Q: The target is a bacterial DUF4363 family protein, or possibly one domain of it: MKQFISLSLLLFLIITTTSQAGNFSEEAGIMYIQSHMANEMLYSCEKLSPEFAKVNEMLIANWKANNKNTLKVGKKFSDHDAKTQGYKFEEMLAKQKKQILDKTNKMEGQKLADQCALALSVFMRETFK

The starting design is a 63-residue minibinder: MIDELLELIVEMLKSDPSLEELREEYEEVIEDLKENGSEEEKEEFAIEMFEKVIQVKEEAMRK

Structure prediction before any mutation:
Amino acid sequence: MKQFISLSLLLFLIITTTSQAGNFSEEAGIMYIQSHMANEMLYSCEKLSPEFAKVNEMLIANWKANNKNTLKVGKKFSDHDAKTQGYKFEEMLAKQKKQILDKTNKMEGQKLADQCALALSVFMRETFK
Amino acid sequence: MIDELLELIVEMLKSDPSLEELREEYEEVIEDLKENGSEEEKEEFAIEMFEKVIQVKEEAMRK
Repeated sequence: MKQFISLSLLLFLIITTTSQAGNFSEEAGIMYIQSHMANEMLYSCEKLSPEFAKVNEMLIANWKANNKNTLKVGKKFSDHDAKTQGYKFEEMLAKQKKQILDKTNKMEGQKLADQCALALSVFMRETFK
Repeated sequence: MIDELLELIVEMLKSDPSLEELREEYEEVIEDLKENGSEEEKEEFAIEMFEKVIQVKEEAMRK
């Protein structure tokens, strides 16, 4: 399998973002994808409480600023992987966004709360190191 | 930047009536942290406060 990131892996990353990847470039590539779908990942929080919209915006901006150099590495990895594997980044990204939004829109109660807490842990942890 | 996050948390607590009890309990704590807290203390508090907000909103959905 020559896929950089599968759909299953991205869903797994939302749940287990603390995994230790042994390859910095691959880890950076994952963060690059997250940077493009951060709003979608954090939408669960906005669904719980609209006031999270401002919080999410600030967390995302700060997270991107704190990880600027890593995201440059991630872009290079992602561009290379897309060319090598023969997929279009924007098409892959649109599919991932649709899947997470469709899943989140069906969530209620504790599931929605758990998704929000998980997404915040991804963007809070990188923001304040 | 963490001070700006704490201000957004206060705004959230003030804007949502279901969070009134959290606002009453923690508003003074937040002000004290802004003056006297370390960056680490502020970060830990922000994480805890978000968890409390999430719990309150989840419980509201069940009822």

Where do they meet?

A: The binder's first and third helices lie against a mostly helical site. Target Leu48, Phe52, Val55, Met58, Leu120, Met124 and Phe128 supply nonpolar surface, with Glu51, Lys54 and Gln110 nearby. Nothing here has been made or tested, so all structures and binding effects are predictions.

Q: What's the binding verdict on F50L?

A: Strongly unfavorable, by prediction. Binder Phe50, on the third helix, sits against target Phe52, Val55, Leu120 and Met124. With leucine, the mutant has no reliable placement on the target. The starting interface may depend on the larger ring to fill that space.

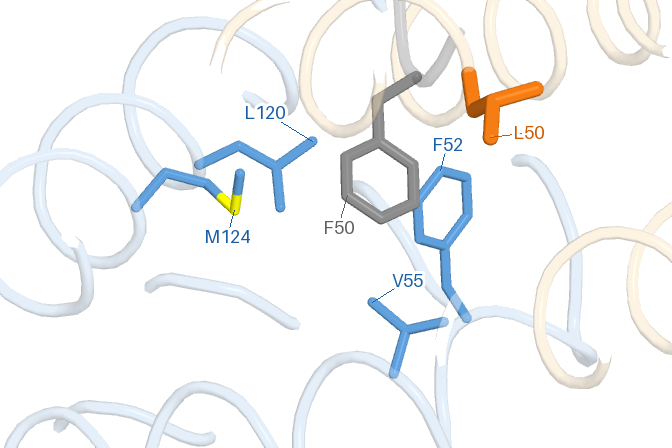
F50L, overlaid on the earlier design's pose, by target Phe52, Val55, Leu120 and Met124, with the old side chain gray, the new one orange and target residues blue. Here and below, any dashes link polar atoms that lie close in one sampled model; the text goes by what most predictions agree on, which may be fewer bonds.

Q: How does I47F stack up against the starting design?

A: Ahead in predicted binding. Binder Ile47, a turn before position 50, touches target Met124, and phenylalanine also reaches Ser121. The broader ring probably covers more surface, although binder Ser15 loses contact with target Glu51. This mutant becomes the working design.

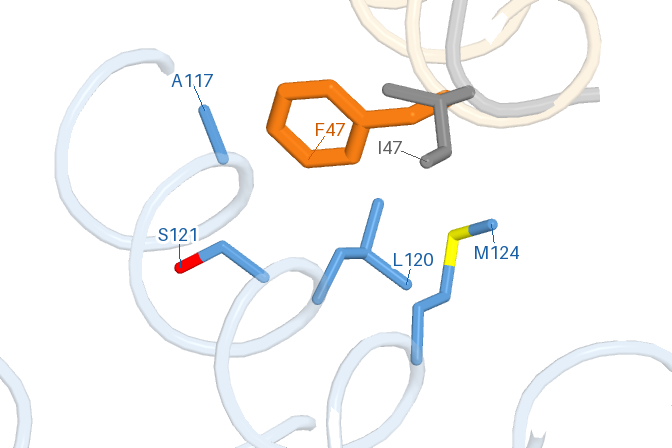
I47F beside target Ala117, Leu120, Ser121 and Met124.

Q: Is E43F+F47W+I54Y+Q55M something I'd regret ordering?

A: Probably; predicted binding gets much worse, and the docking becomes uncertain. Binder Ile54 had nestled among target Leu48, Phe52, Ala113, Cys116 and Ala117, where tyrosine may be too large. But the new rings at 43 and 47 could also crowd the third helix's contact face.

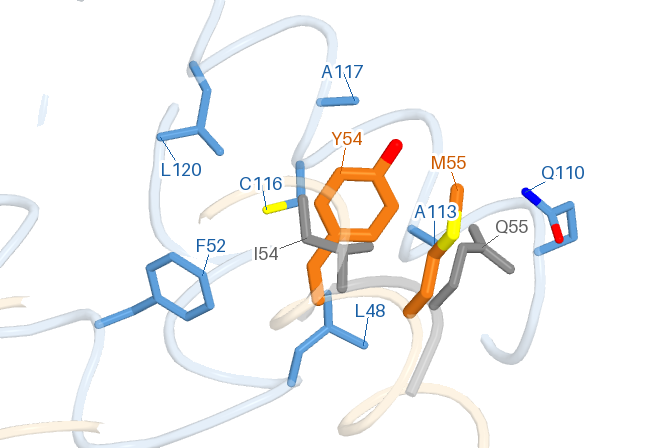
I54Y and Q55M, with target residues including Leu48, Phe52, Gln110 and Ala113.

Q: Should E4D+L8F+A46K be avoided?

A: Yes, predicted binding drops sharply, with no dependable bound arrangement. On the first helix, binder Glu4 met target Met58, and Leu8 met Lys54, Val55 and Met58. Binder Ala46 grazed target Met124. A bulky ring at 8 or a charge at 46 might disrupt these contacts, but neither is isolated.

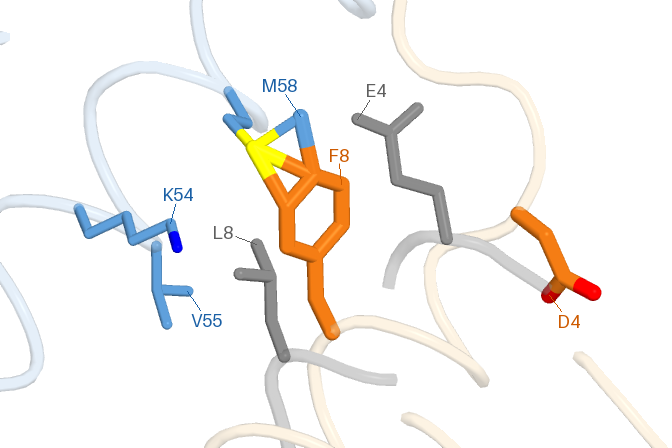
L8F and E4D near target Lys54, Val55 and Met58.

Q: What's the verdict on I2P+E4F+F50Y+Q55M?

A: Much weaker predicted binding, and no trustworthy model of the complex. Proline replaces binder Ile2, which rested on target Phe128, while tyrosine brings a hydroxyl into the nonpolar surroundings of position 50. Either could be costly, as could the other replacements.

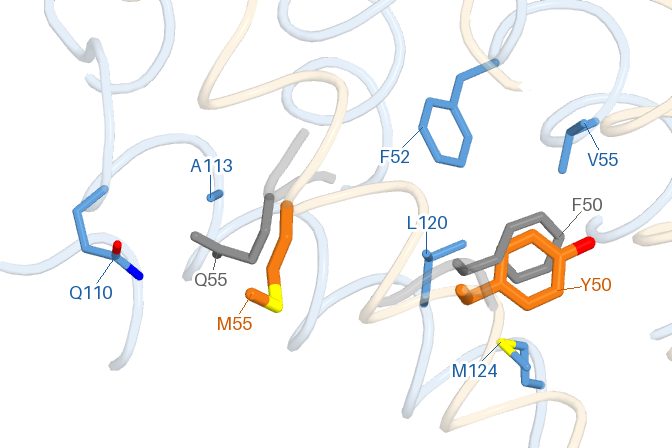
F50Y and Q55M, with target Phe52, Val55, Gln110, Ala113, Leu120 and Met124.

Q: How does E43V+E51I+Q55Y compare with the working design?

A: It is predicted to bind better. Binder Val43 keeps the contact with target Phe128 without glutamate's charge. Binder Ile51 reaches target Ala117, where glutamate had no lasting partner. Binder Gln55 only brushed target Gln110 and Ala113, whereas tyrosine lies against Ala113 and hydrogen-bonds to Asp114. Any of these could contribute, and all carry forward.

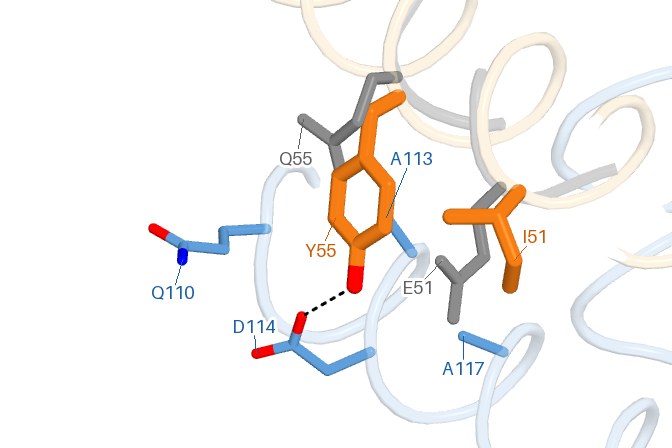
Q55Y and E51I beside target Gln110, Ala113, Asp114 and Ala117.

Q: Would I regret D16I?

A: Probably; the model expects weaker binding. Binder Asp16, in a loop, sits near the like charge of target Glu51. Isoleucine removes that pairing but finds no steady partner. Elsewhere, binder Glu44 gains a salt bridge to target Arg125, while binder Leu50's predecessor role is unchanged in identity, Phe50 losing target Leu120 and Ile54 losing Ala117. These mixed shifts don't clearly explain the result.

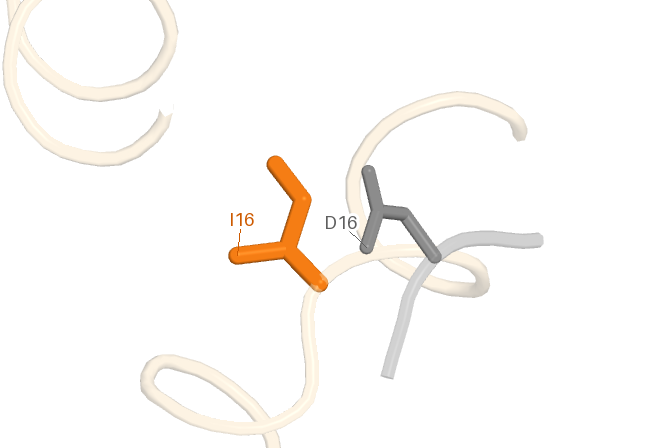
D16I, with the old binder overlaid on the new pose and no target residue close enough to draw.

Q: Should F50L+M61Q+R62Q be avoided?

A: Not necessarily; it is predicted to be neutral. Binder Leu50 keeps target Phe52, Val55 and Leu120 but loses Met124. Binder Gln61 trades methionine's nonpolar contact with target Leu48 for a hydrogen bond to its backbone, and position 62 stays uninvolved. Leucine at 50 is tolerated here, perhaps because the third helix now has other support. The working design stays.

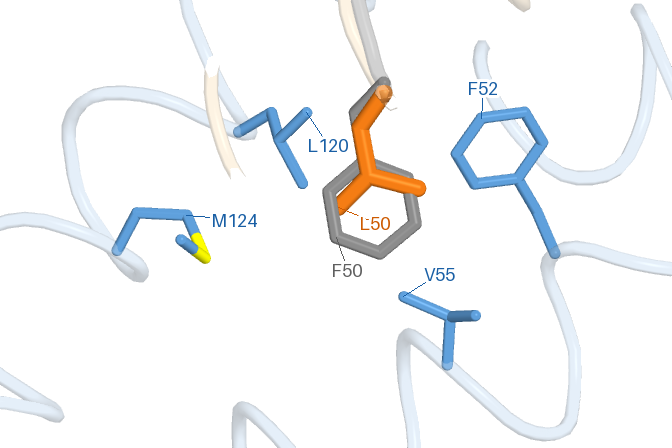
F50L among target Phe52, Val55, Leu120 and Met124.

Q: What's the binding verdict on F50K?

A: Very unfavorable in the prediction, which no longer settles on a bound position. Lysine would put a charge among target Phe52, Val55, Leu120 and Met124. Burying it without a partner probably costs too much.

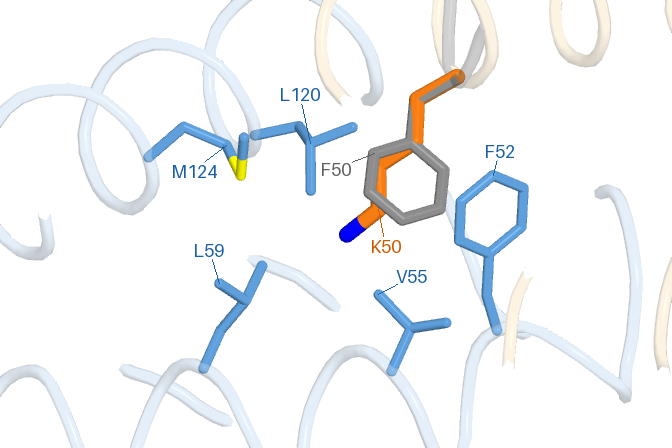
F50K, overlaid on the earlier design's pose, by target Phe52, Val55, Leu59, Leu120 and Met124.

Q: How does L8V+F50L+V53I+E58A stack up?

A: Ahead of the working design in predicted binding. Binder Val8 keeps target Lys54 and Met58 but releases Val55, which binder Leu5 picks up. Binder Leu50 gives up target Leu120, which binder Phe47 now covers, and Ile53 keeps valine's contact with target Phe52. Binder Ala58 retains only target Gly109, losing Ala113 and a hydrogen bond to the Gln110 backbone. Smaller side chains may let the helices seat better, though no replacement can be credited alone. This becomes the working design.

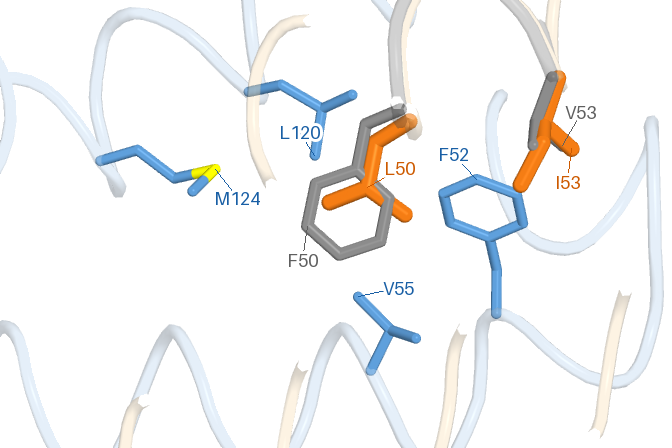
F50L and V53I beside target Phe52, Val55, Leu120 and Met124.

Q: Is E4Y+F47L+I54F+A58E one I'd regret ordering?

A: Probably; computed binding is far worse, with no convincing docked structure. Binder Phe47 had spanned target Leu120, Ser121 and Met124, and Ile54 had fitted between target Phe52 and Ala113. As before, a ring at 54 accompanies a large loss. That suggests crowding, but the accompanying replacements leave it unproven.

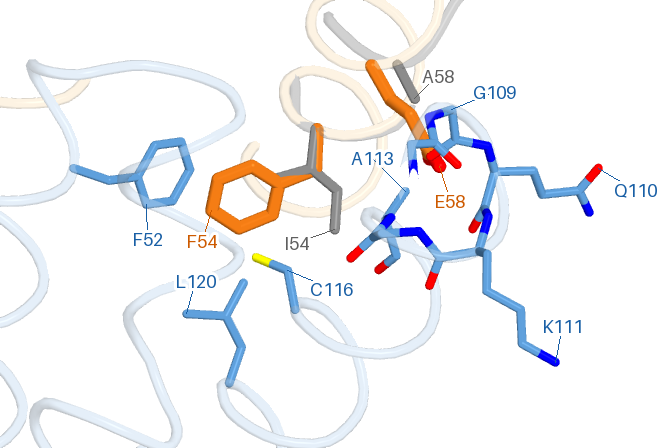
I54F and A58E, overlaid on the earlier design's pose, with target residues including Phe52, Gly109, Gln110 and Ala113.

Q: Should A58L be avoided?

A: Yes, predicted binding drops. Binder Leu58 reaches beyond target Gly109 to Gln110 and Ala113, and binder Arg62 gains a hydrogen bond to Gln110. However, binder Phe47, Leu50 and Met61 lose target Leu120, Met124 and Leu112, respectively. The local gain seems to disturb the fit along the helix.

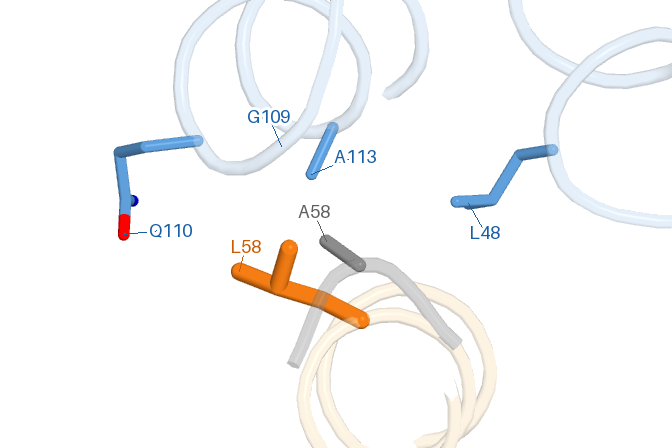
A58L near target Leu48, Gly109, Gln110 and Ala113.

Q: What's the verdict on F47G+V56T+K63Q?

A: No real change is predicted. Binder Gly47 gives up the ring's contacts with target Leu120 and Ser121 and only skims Met124, which binder Leu50 also loses. Binder positions 56 and 63 have no steady target contact before or after. The contacts don't explain why so little changes, and the working design is kept.

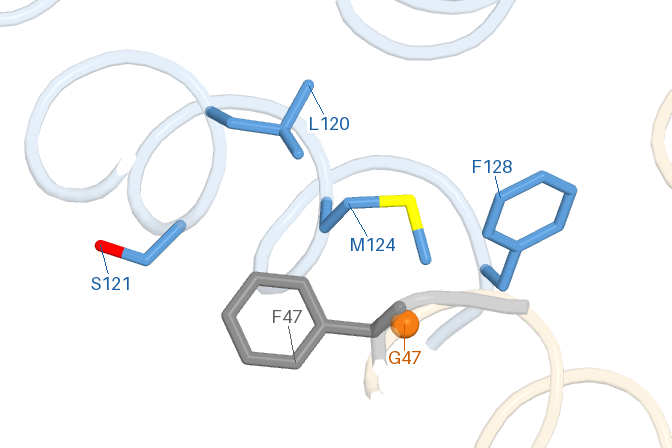
F47G beside target Leu120, Ser121, Met124 and Phe128.

Q: How does I53L compare with the working design?

A: Behind it in modelled binding. Binder Ile53 rests against target Phe52, which leucine hardly reaches. Binder Leu50 also loses target Phe52 and Met124 while gaining Leu120. The two isomers differ in where they branch, and branching near the backbone probably fits better here.

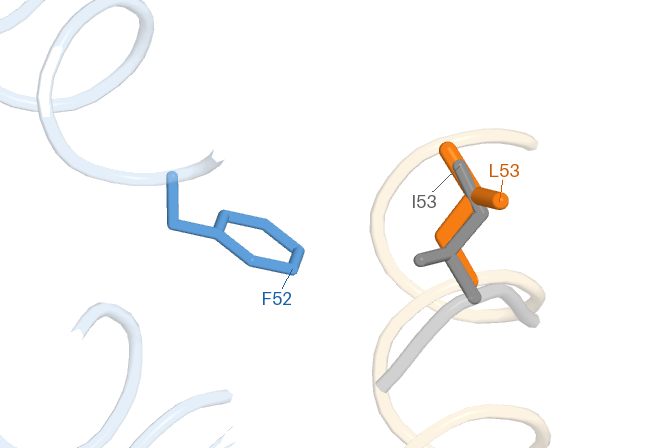
I53L next to target Phe52.

Q: Would I regret V8K+F47E+Y55Q?

A: Probably; binding is expected to be much worse. Binder Lys8 keeps target Met58 but loses Lys54, a like charge. Binder Glu47 loses target Leu120 and only grazes Ser121 and Met124. Binder Gln55 hydrogen-bonds to target Gln110 instead of engaging Ala113 and Asp114. Binder Leu5 and Leu50 both leave target Val55. Trading nonpolar surface for polar groups across the interface is a likely cause.

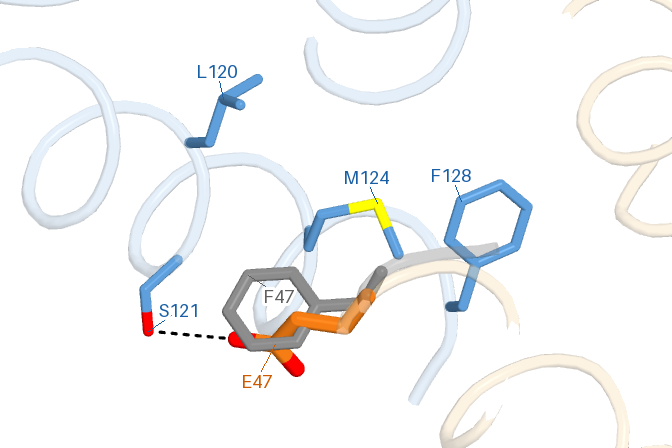
F47E beside target Leu120, Ser121, Met124 and Phe128.

Q: Should A58P be avoided?

A: Yes, it lowers predicted binding. Proline loses alanine's contact with target Gly109. Binder Ile54 also loses target Ala113, and binder Met61 leaves target Leu48 and Leu112. Proline cannot donate a backbone hydrogen bond, so it probably distorts this end of the third helix.

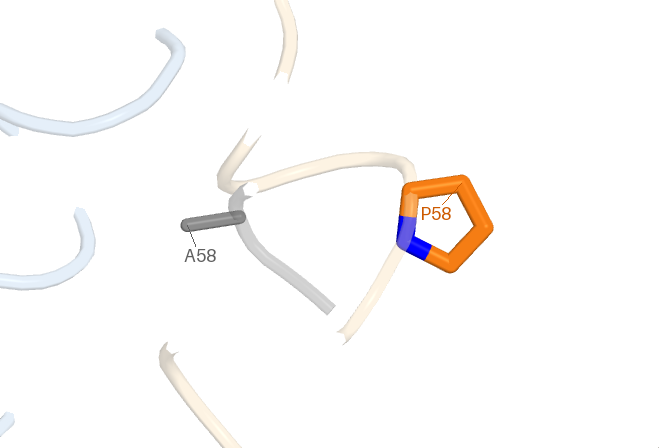
A58P, with the old binder overlaid on the new pose and no target residue near enough to show.

Q: What's the binding verdict on E4Q+S15A+F47L+Y55W?

A: Unfavorable: weaker binding is predicted. Binder Trp55 leans on target Gln110, giving up Ala113 and the hydrogen bond to Asp114. Binder Leu47 keeps target Ser121 and Met124 but loses Leu120. Binder positions 4 and 15 had only marginal contacts. Since a mutant with glycine at 47 held level, losing tyrosine is a plausible cause, though not an isolated one.

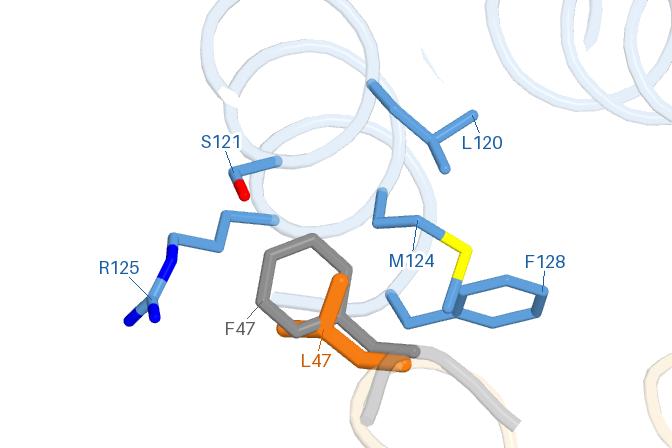
F47L near target Leu120, Ser121, Met124, Arg125 and Phe128.

Q: How does L5F+A46I+Y55L stack up?

A: Far behind the working design, by prediction. Binder Phe5 extends from target Val55 to Met58, Leu59 and Phe128. Binder Ile46 makes firmer contact with target Met124, which binder Leu50 loses. Binder Leu55 merely brushes target Gln110, with no bond to Asp114. The added bulk may unseat the helices, or the missing tyrosine may outweigh the new contacts.

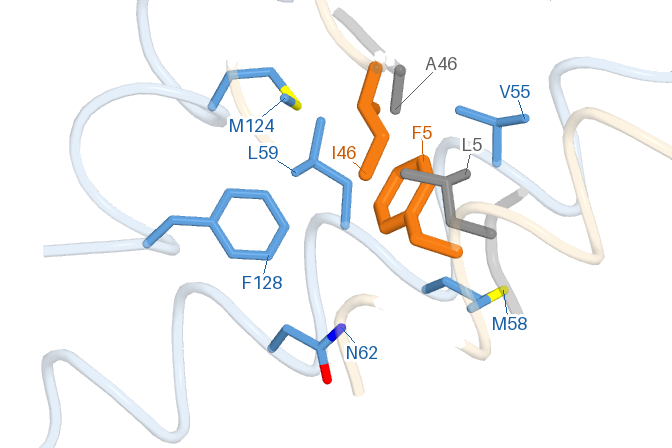
L5F and A46I, with target Val55, Met58, Leu59, Asn62, Met124 and Phe128.

Q: Is V43A+E44A+I53V something I'd regret ordering?

A: Not really; predicted binding is about unchanged. Binder Ala43 has a fainter contact with target Phe128 than valine did, and position 44 has no steady partner either way. Binder Val53 stays against target Phe52, consistent with a preference for branching near the backbone. The working design stands.

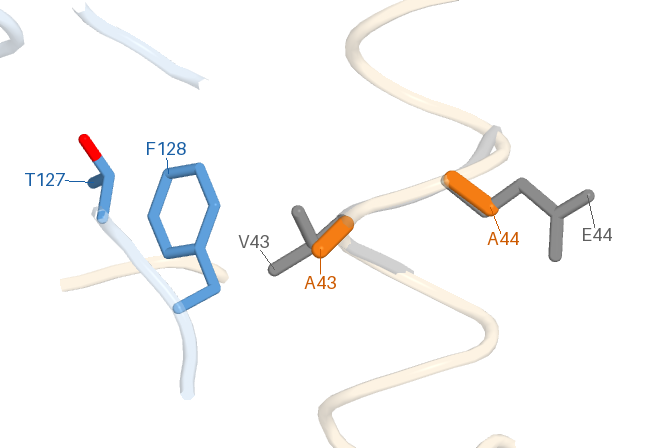
V43A and E44A near target Thr127 and Phe128.

Q: Which design is best overall?

A: The one carrying L8V+E43V+I47F+F50L+E51I+V53I+Q55Y+E58A. It has a confidently modelled interface and is predicted to bind far better than the start. Its sequence is: MIDELLEVIVEMLKSDPSLEELREEYEEVIEDLKENGSEEEKVEFAFEMLIKIIYVKAEAMRK

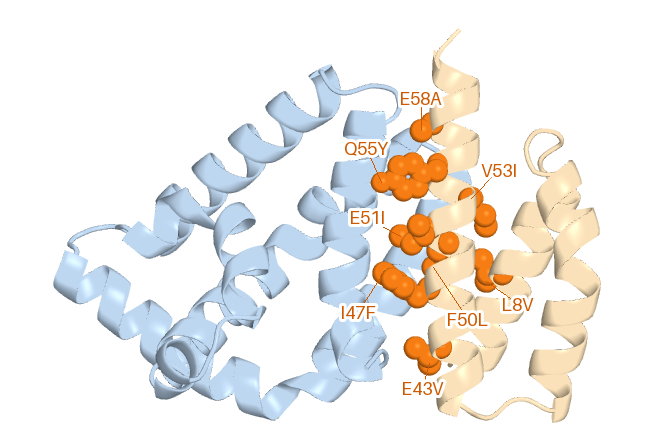
The whole final complex, with the target pale blue, the binder pale orange and side chains that differ from the start as orange spheres.

Q: So what does this target want from a binder?

A: The predictions favor a largely nonpolar third helix with carefully sized side chains. Binder position 50 needs a hydrophobic residue facing target Phe52 and Val55, with leucine serving only in the later designs. Isoleucine or valine at 53 suits target Phe52, and isoleucine at 54 fits among target Leu48, Phe52, Ala113, Cys116 and Ala117.

Around that core, the favored design has Ile51 on target Ala117, Tyr55 bonded to target Asp114, a small Ala58 by target Gly109, and Lys57 and Met61 against target Leu48. Phenylalanine at 47 helps early, though it later appears dispensable. From the first helix, binder Leu5, Val8 and Met12 cover target Val55, Met58 and Phe52.

The predictions argue against lysine at binder position 50, leucine at 53, leucine or proline at 58, and isoleucine at 16. They also discourage rings at 54 and replacing Tyr55, although that evidence comes only from combined replacements.